# Single-residue swaps in a minibinder against a Roseateles substrate-binding protein

The target is a transporter substrate-binding domain-containing protein from Roseateles sp.

Target sequence: METQPPLRFIAPLNHTMPFISFEHGQLRSGIVKDLSDEVARRLGRSVEYLPVPPRRVGQVLAAGEADGVCYLGKGWIDGSFHWSPPVLDHIGVIAGLPEAPSIGSLGELAGMPLGTVHAYRYPQFEQALGKLFVRDDAPSMLANLRKLVAHRMRYALTELITLQYYNREHPQDGLKVAMETAHYRTYCAFTFAHKLPLDKLDEAVSAMVREGAVDRILERYR

Starting binder sequence: METYKSVMFAFKDKNGTQRYYFINIPLSELTEEKIEKELDKLVKEFGADKSTAKYIILDEIFRPF

A model of the two together, with the target as the first chain:
Amino acid sequence: METQPPLRFIAPLNHTMPFISFEHGQLRSGIVKDLSDEVARRLGRSVEYLPVPPRRVGQVLAAGEADGVCYLGKGWIDGSFHWSPPVLDHIGVIAGLPEAPSIGSLGELAGMPLGTVHAYRYPQFEQALGKLFVRDDAPSMLANLRKLVAHRMRYALTELITLQYYNREHPQDGLKVAMETAHYRTYCAFTFAHKLPLDKLDEAVSAMVREGAVDRILERYR
Amino acid sequence: METYKSVMFAFKDKNGTQRYYFINIPLSELTEEKIEKELDKLVKEFGADKSTAKYIILDEIFRPF
Repeated sequence: METQPPLRFIAPLNHTMPFISFEHGQLRSGIVKDLSDEVARRLGRSVEYLPVPPRRVGQVLAAGEADGVCYLGKGWIDGSFHWSPPVLDHIGVIAGLPEAPSIGSLGELAGMPLGTVHAYRYPQFEQALGKLFVRDDAPSMLANLRKLVAHRMRYALTELITLQYYNREHPQDGLKVAMETAHYRTYCAFTFAHKLPLDKLDEAVSAMVREGAVDRILERYR
Repeated sequence: METYKSVMFAFKDKNGTQRYYFINIPLSELTEEKIEKELDKLVKEFGADKSTAKYIILDEIFRPF
């Protein structure tokens, strides 16, 4: 039996739990690790992780320095890649304190400071509110949610699984979803720089979704 | 080098809840036919009321970070 080389996945350095955790420069845990491990397992291959700064992900993948990345949206990086079937469905949310009113439309937020993360993009809010979209930036998503708990603003922008993870780790805070906003998908992307079993990779991803393996992975974090 | 455009679909699902769904489509594939195919998939997936459905092609690519 010929031993196949490991599948080499990018671990982008800009993510935090529940998606990615690093210890001593090594990928240790998170949804992205669990997804990538499962893809490799279904192909009967071991896995290696390459930590990569976000600005270099496209370059590294296009050059074939890694085989793929399993937490990426189409068009988020420059280059041409093979995109898997959809892996994750994401729900953007407006988070509030337990007593905060629910939000019925984005217009209700016009002129209101909203907890945001530095360097994050919010095209839905920019489109809906224009100049009336008022950012109150934090250096990280954890800091953003902690600012909300400290009453620095009434609402913060986050993502549903991230909010659920936060509440699990901080059960006394009990942050609520005031409104579900953007729905979007992420994928695995694979390089064209060298030959990969793209049909088998697509089958593995499709089977993971169909068989509920992705849902079981997500349950570990909420 | 492949360029993408983001399409935001807005529709009411089977429960009457307003949904906003972002799909990034390669510019080379961006046609009314492709947009309608993507909308039809969402309508089926969410049990949506197609008569409430609208879309906008965004100036910036959608990404949350």

All structures and binding effects described here come from computational prediction rather than experiment.

## F22L

F22L strengthens predicted binding and becomes part of the parent sequence. On the binder's second strand, leucine keeps phenylalanine's packing on target A182 and backbone hydrogen bond with H183, but no longer reaches Q124. Binder M8, Y20 and L58 gain contacts with target Q124, A182 and P123, respectively, while binder R19 loses target H183 and binder F62 loses target A182. The smaller side chain may let its neighbours settle more closely against the target.

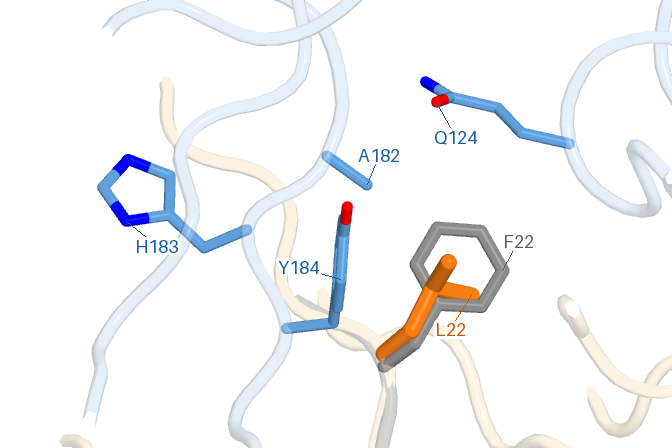
F22L, with the old side chain in gray, the new one in orange, and target Q124, A182, H183 and Y184 in blue. The close-ups each come from a single predicted structure, whose polar contacts are dashed; the description keeps to bonds found in a majority of the models.

## I61V

The I61V variant outperforms the parent sequence in silico and is carried forward. In the binder's C-terminal loop, isoleucine rests on target G75, whereas valine only grazes G75, R121 and P123. Binder F46, P64 and F65 gain packing on target H183, Y184 and P12, respectively, although some contacts with target K74, W76 and N14 disappear. The benefit may come from these surrounding adjustments.

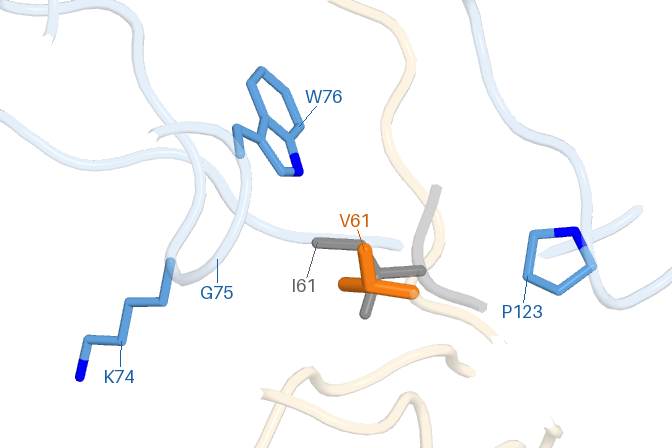
I61V beside target K74, G75, W76 and P123.

## R63K

Predicted binding is much weaker with R63K, so the parent sequence keeps arginine. Both loop residues pack against target W76 and R121 and form a backbone hydrogen bond with R121. Lysine lacks arginine's hydrogen bond to the target A119 backbone, while binder Y21 gains contact with target D89. These modest differences do not explain so large a loss.

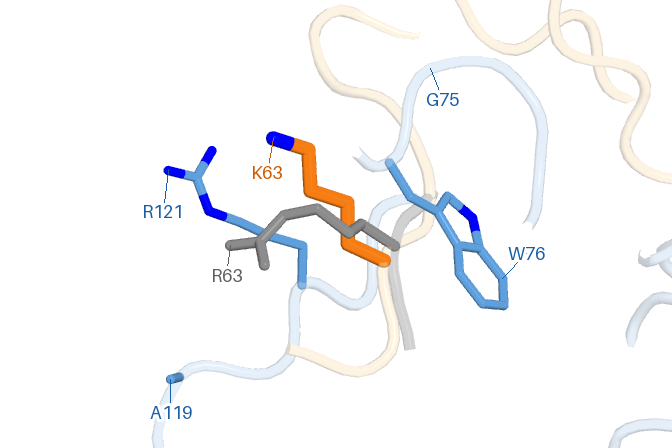
R63K beside target G75, W76, A119 and R121.

## F46Y

F46Y leaves predicted binding essentially unchanged and is not retained. Either ring, projecting from the binder's first helix, lies against target H183, and the added hydroxyl finds no hydrogen-bond partner on the target.

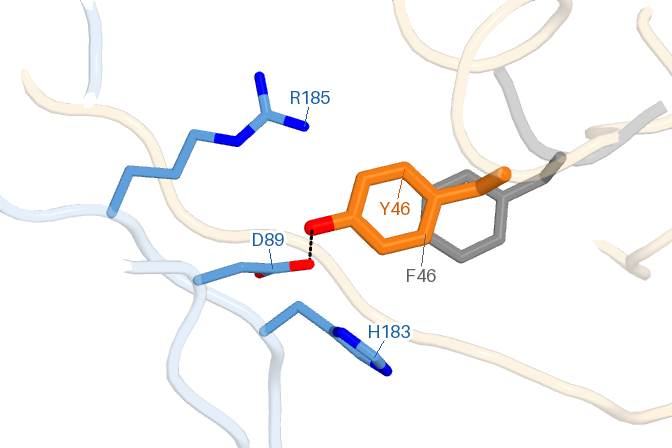
F46Y with target D89, H183 and R185.

## P64F

With P64F, predicted binding is stronger, and the swap joins the parent sequence. Proline in the binder's C-terminal loop contacts target W76, Y120 and Y184; phenylalanine keeps these and also reaches Y122. Binder N24 and F62 regain their packing on target K74 and W76, respectively. A large, flat ring plausibly fills this aromatic patch more completely than proline does.

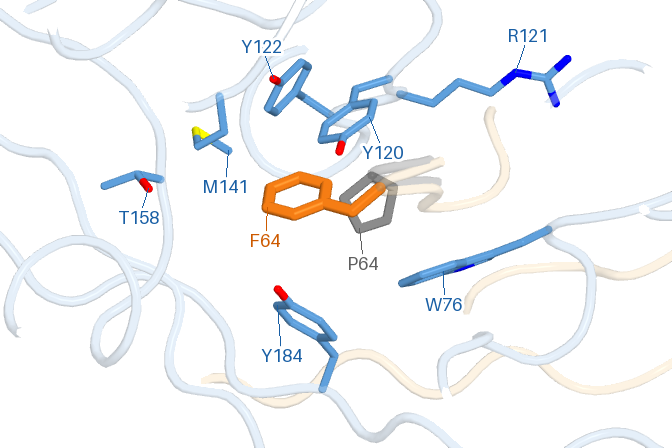
P64F among target W76, Y120, R121, Y122, M141, T158 and Y184.

## R63N

R63N performs about as well as the parent sequence in silico and is not adopted. Asparagine preserves the packing on target W76 and R121 and the backbone bond with R121, and hydrogen-bonds to the backbone of W76 instead of A119. Neither a positive charge nor the A119 bond therefore appears essential, which leaves the lysine result unexplained.

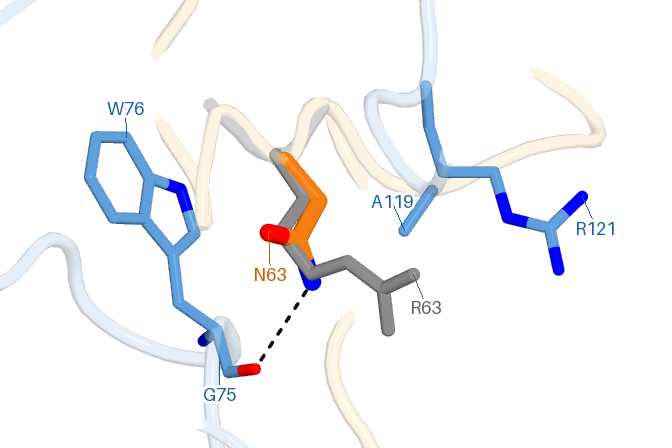
R63N with target G75, W76, A119 and R121.

## E45K

The E45K variant underperforms by a wide margin in silico and is discarded. Glutamate on the binder's first helix forms a salt bridge with target R185, despite lying near the acidic D89. With lysine, the binder adopts a different pose, in which this residue pairs with target E219. A positive charge facing target R185 may disfavor the original arrangement.

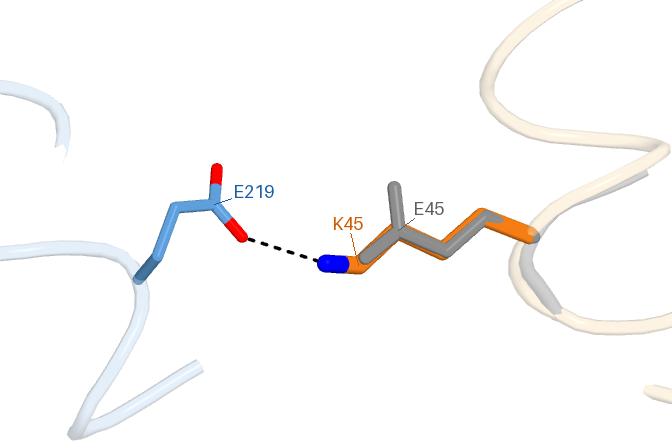
E45K and target E219, with the old binder superimposed on the new pose.

## V61I

Restoring isoleucine through V61I makes no appreciable difference to predicted binding, and valine stays. The larger side chain again rests on target G75, which valine only brushes. Valine's earlier advantage is not evident now that the binder carries F64, so it may depend on the rest of the loop.

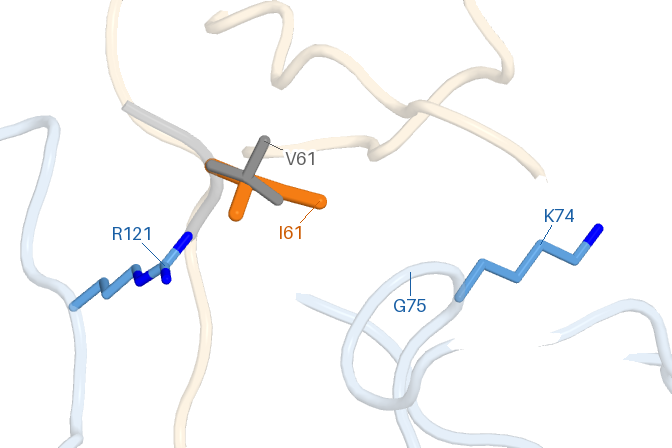
V61I beside target K74, G75 and R121.

## M1Q

Predicted binding holds steady with M1Q, which is not kept. At the binder's N-terminus, glutamine retains methionine's contact with target D78 and adds a hydrogen bond to the G79 backbone. Such a bond at a chain end may offer little over hydrogen bonding with water.

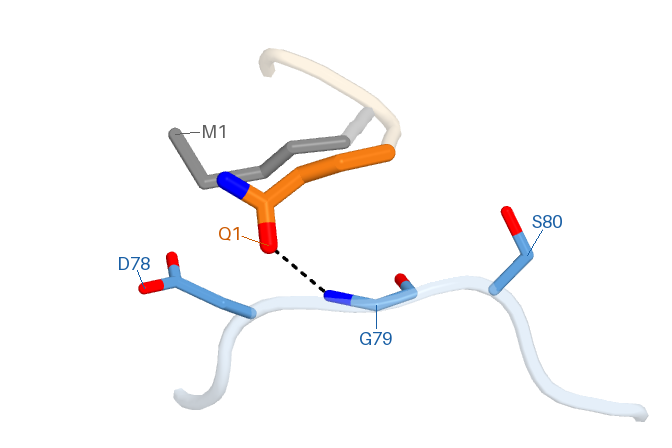
M1Q with target D78, G79 and S80.

## F62I

F62I makes predicted binding far weaker, and phenylalanine remains. In the binder's C-terminal loop, F62 packs against target W76, P123 and Y184, and its backbone hydrogen-bonds to W76. Isoleucine loses all of this and merely skims target G75 and R121. The shorter, branched side chain probably cannot span the surface on which the ring anchors the loop.

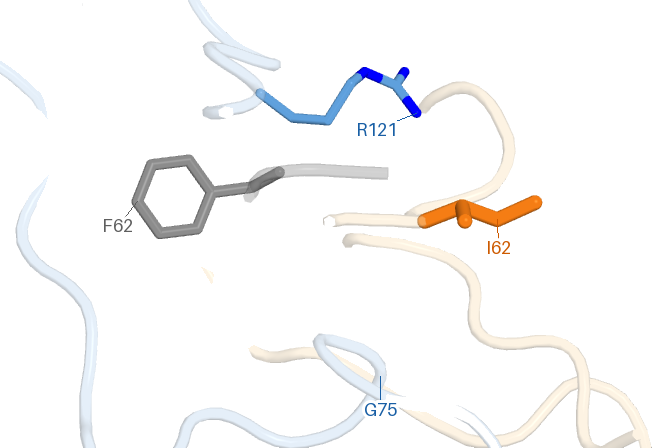
F62I near target G75 and R121, with the old binder overlaid on the new pose.

## E2K

The charge reversal E2K is neutral in silico and is not carried forward. Glutamate near the binder's N-terminus makes only glancing contact with target G79, and lysine has no consistent partner, so there seems to be little to gain or lose.

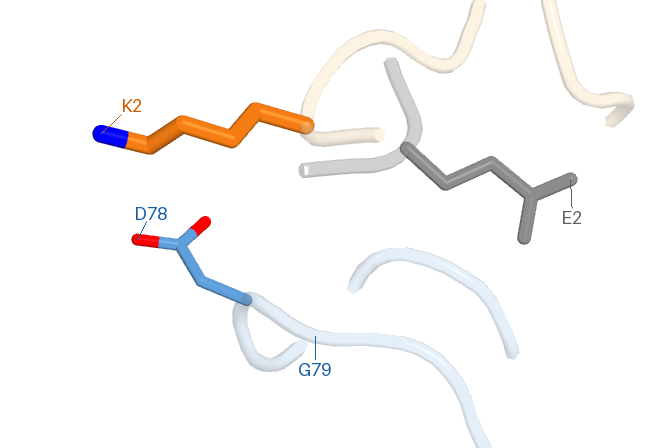
E2K with target D78 and G79.

## E45L

E45L roughly matches the parent sequence in predicted binding, and glutamate is retained. Leucine gives up the salt bridge with target R185, but also removes the negative charge near target D89, which it scarcely contacts. The two effects may cancel. Because the bridge is dispensable, the E45K penalty more likely reflects the introduced lysine than the missing glutamate.

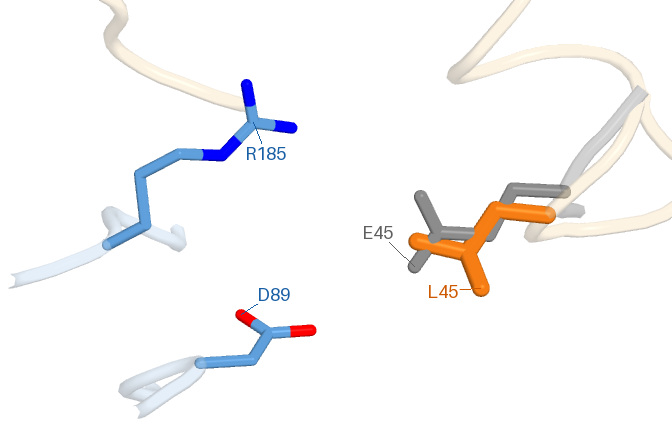
E45L beside target D89 and R185.

## R19D

R19D severely underperforms in silico and is rejected. Arginine on the binder's second strand lies against target E180 and forms a salt bridge with it. The aspartate variant cannot be placed reliably on the target, so its contacts are unknown. Replacing an attractive charge pair with two acidic side chains is a likely cause.

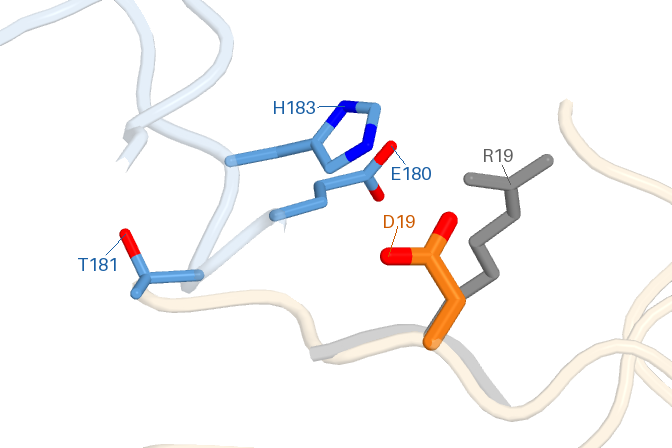
R19D with target E180, T181 and H183, the variant superimposed on the earlier design's pose.

## F65Q

Little changes in predicted binding with F65Q, and the parent sequence stands. The binder's terminal phenylalanine contacts target P12, H15, P54, V57, L72, W76 and I77. Glutamine keeps only the W76 packing but hydrogen-bonds to target N14 and H15, which may compensate for the lost nonpolar contact.

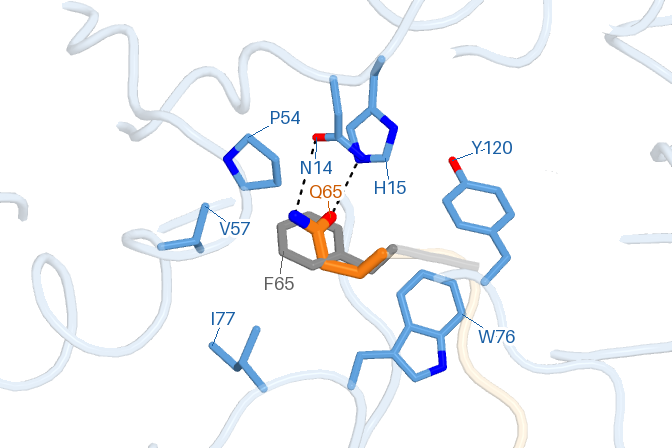
F65Q among target N14, H15, P54, V57, W76, I77 and Y120.

## R63V

The R63V variant is on a par with the parent sequence in silico and is set aside. Valine maintains the packing on target W76 and R121 and the backbone bond with R121, without the bond to A119. Elsewhere, binder I56 loses contact with target Q127, and binder E60 no longer sits near the like-charged target E126. As with asparagine, the shared packing and backbone bond seem sufficient, though lysine keeps them too and fares much worse.

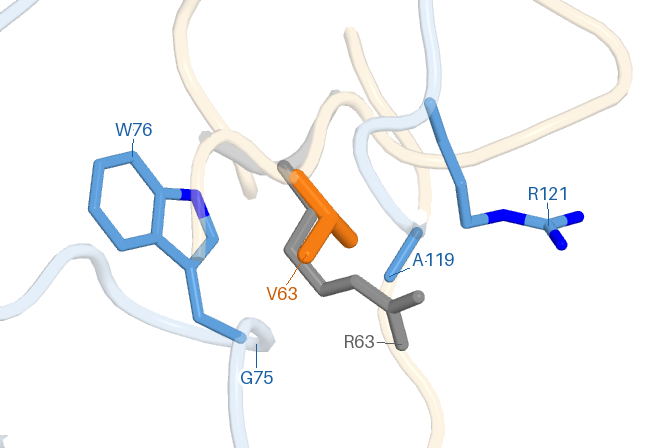
R63V beside target G75, W76, A119 and R121.

## E2Q

E2Q has no clear effect on predicted binding and is not adopted. Glutamate's faint contact with target G79 disappears without replacement, and binder M1 loses its packing on target D78. Together with E2K, this suggests that the binder's N-terminal tip contributes little.

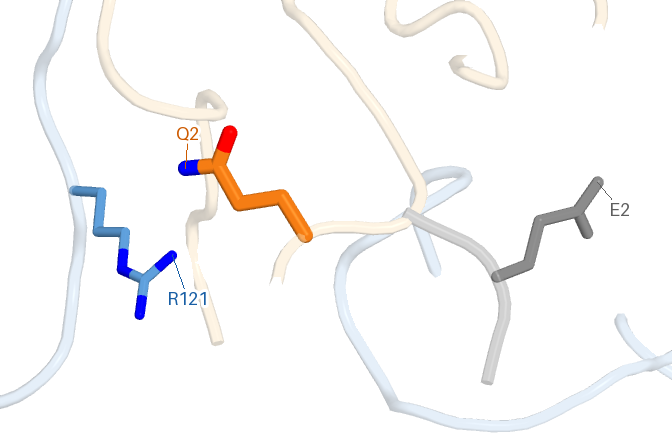
E2Q and target R121, with the old binder aligned to the new pose.

## F65M

With F65M, predicted binding stays about level, so phenylalanine is kept. Of the ring's broad set of target partners, methionine holds only P12 and W76. Since glutamine is also tolerated, the extensive packing modelled for the binder's last residue appears to be dispensable.

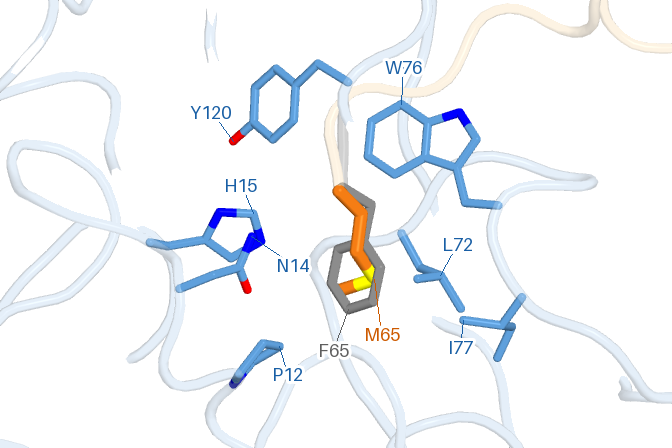
F65M among target P12, N14, H15, L72, W76, I77 and Y120.

## M8W

M8W neither outperforms nor underperforms in silico and is not retained. On the binder's first strand, methionine contacts target Q124, and tryptophan extends to L106 and Q127 as well. Binder Y20 and L58 also gain packing on target T181 and Q124, respectively. The contacts do not reveal why this wider footprint brings no benefit.

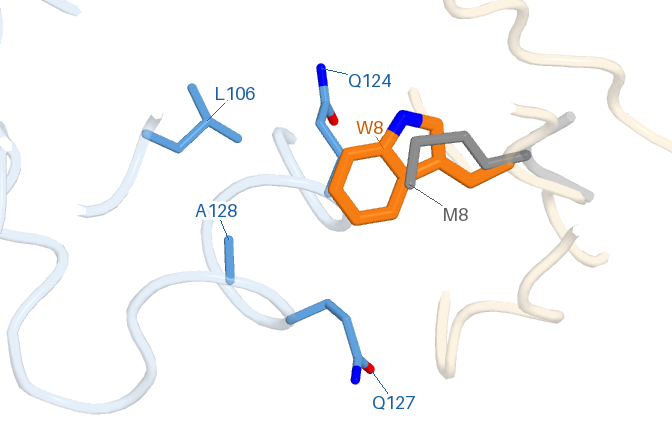
M8W with target L106, Q124, Q127 and A128.

## F22L+I61V+P64F

The best design carries F22L+I61V+P64F. Its predicted binding is far stronger than that of the starting binder, and its interface is modelled with confidence.

Final binder sequence: METYKSVMFAFKDKNGTQRYYLINIPLSELTEEKIEKELDKLVKEFGADKSTAKYIILDEVFRFF

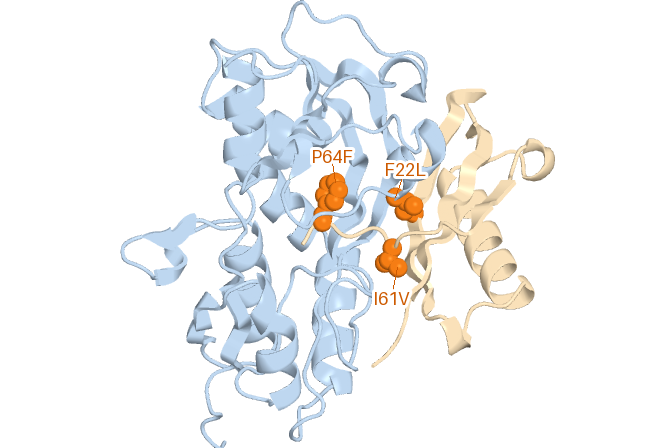
The final complex, with the target in pale blue, the binder in pale orange, and the side chains changed by F22L+I61V+P64F as orange spheres.

## What the predictions favor against this target

Two binder segments carry most of the modelled interface. One is the second strand, where Y20 and L22 form backbone hydrogen bonds with target H183, and binder Y21, which was never varied, hydrogen-bonds to target D89 and R185. Here the predictions favor leucine over phenylalanine at position 22, and arginine at position 19 opposite target E180.

The other is the C-terminal loop, where the predictions favor aromatic rings at binder positions 62 and 64. Both lie against target W76 and Y184, with the former also reaching P123 and the latter Y120 and Y122. Binder position 61 accepts valine or isoleucine once F64 is present, position 63 accepts arginine, asparagine or valine, and position 65 accepts phenylalanine, glutamine or methionine. The swaps tested at binder positions 1, 2, 8 and 46 offer no predicted gain, even when they add contacts.

For strong predicted binding, the substitutions to avoid are aspartate at binder position 19, isoleucine at 62, lysine at 63, and lysine at 45, where glutamate or leucine better suits the site beside target R185.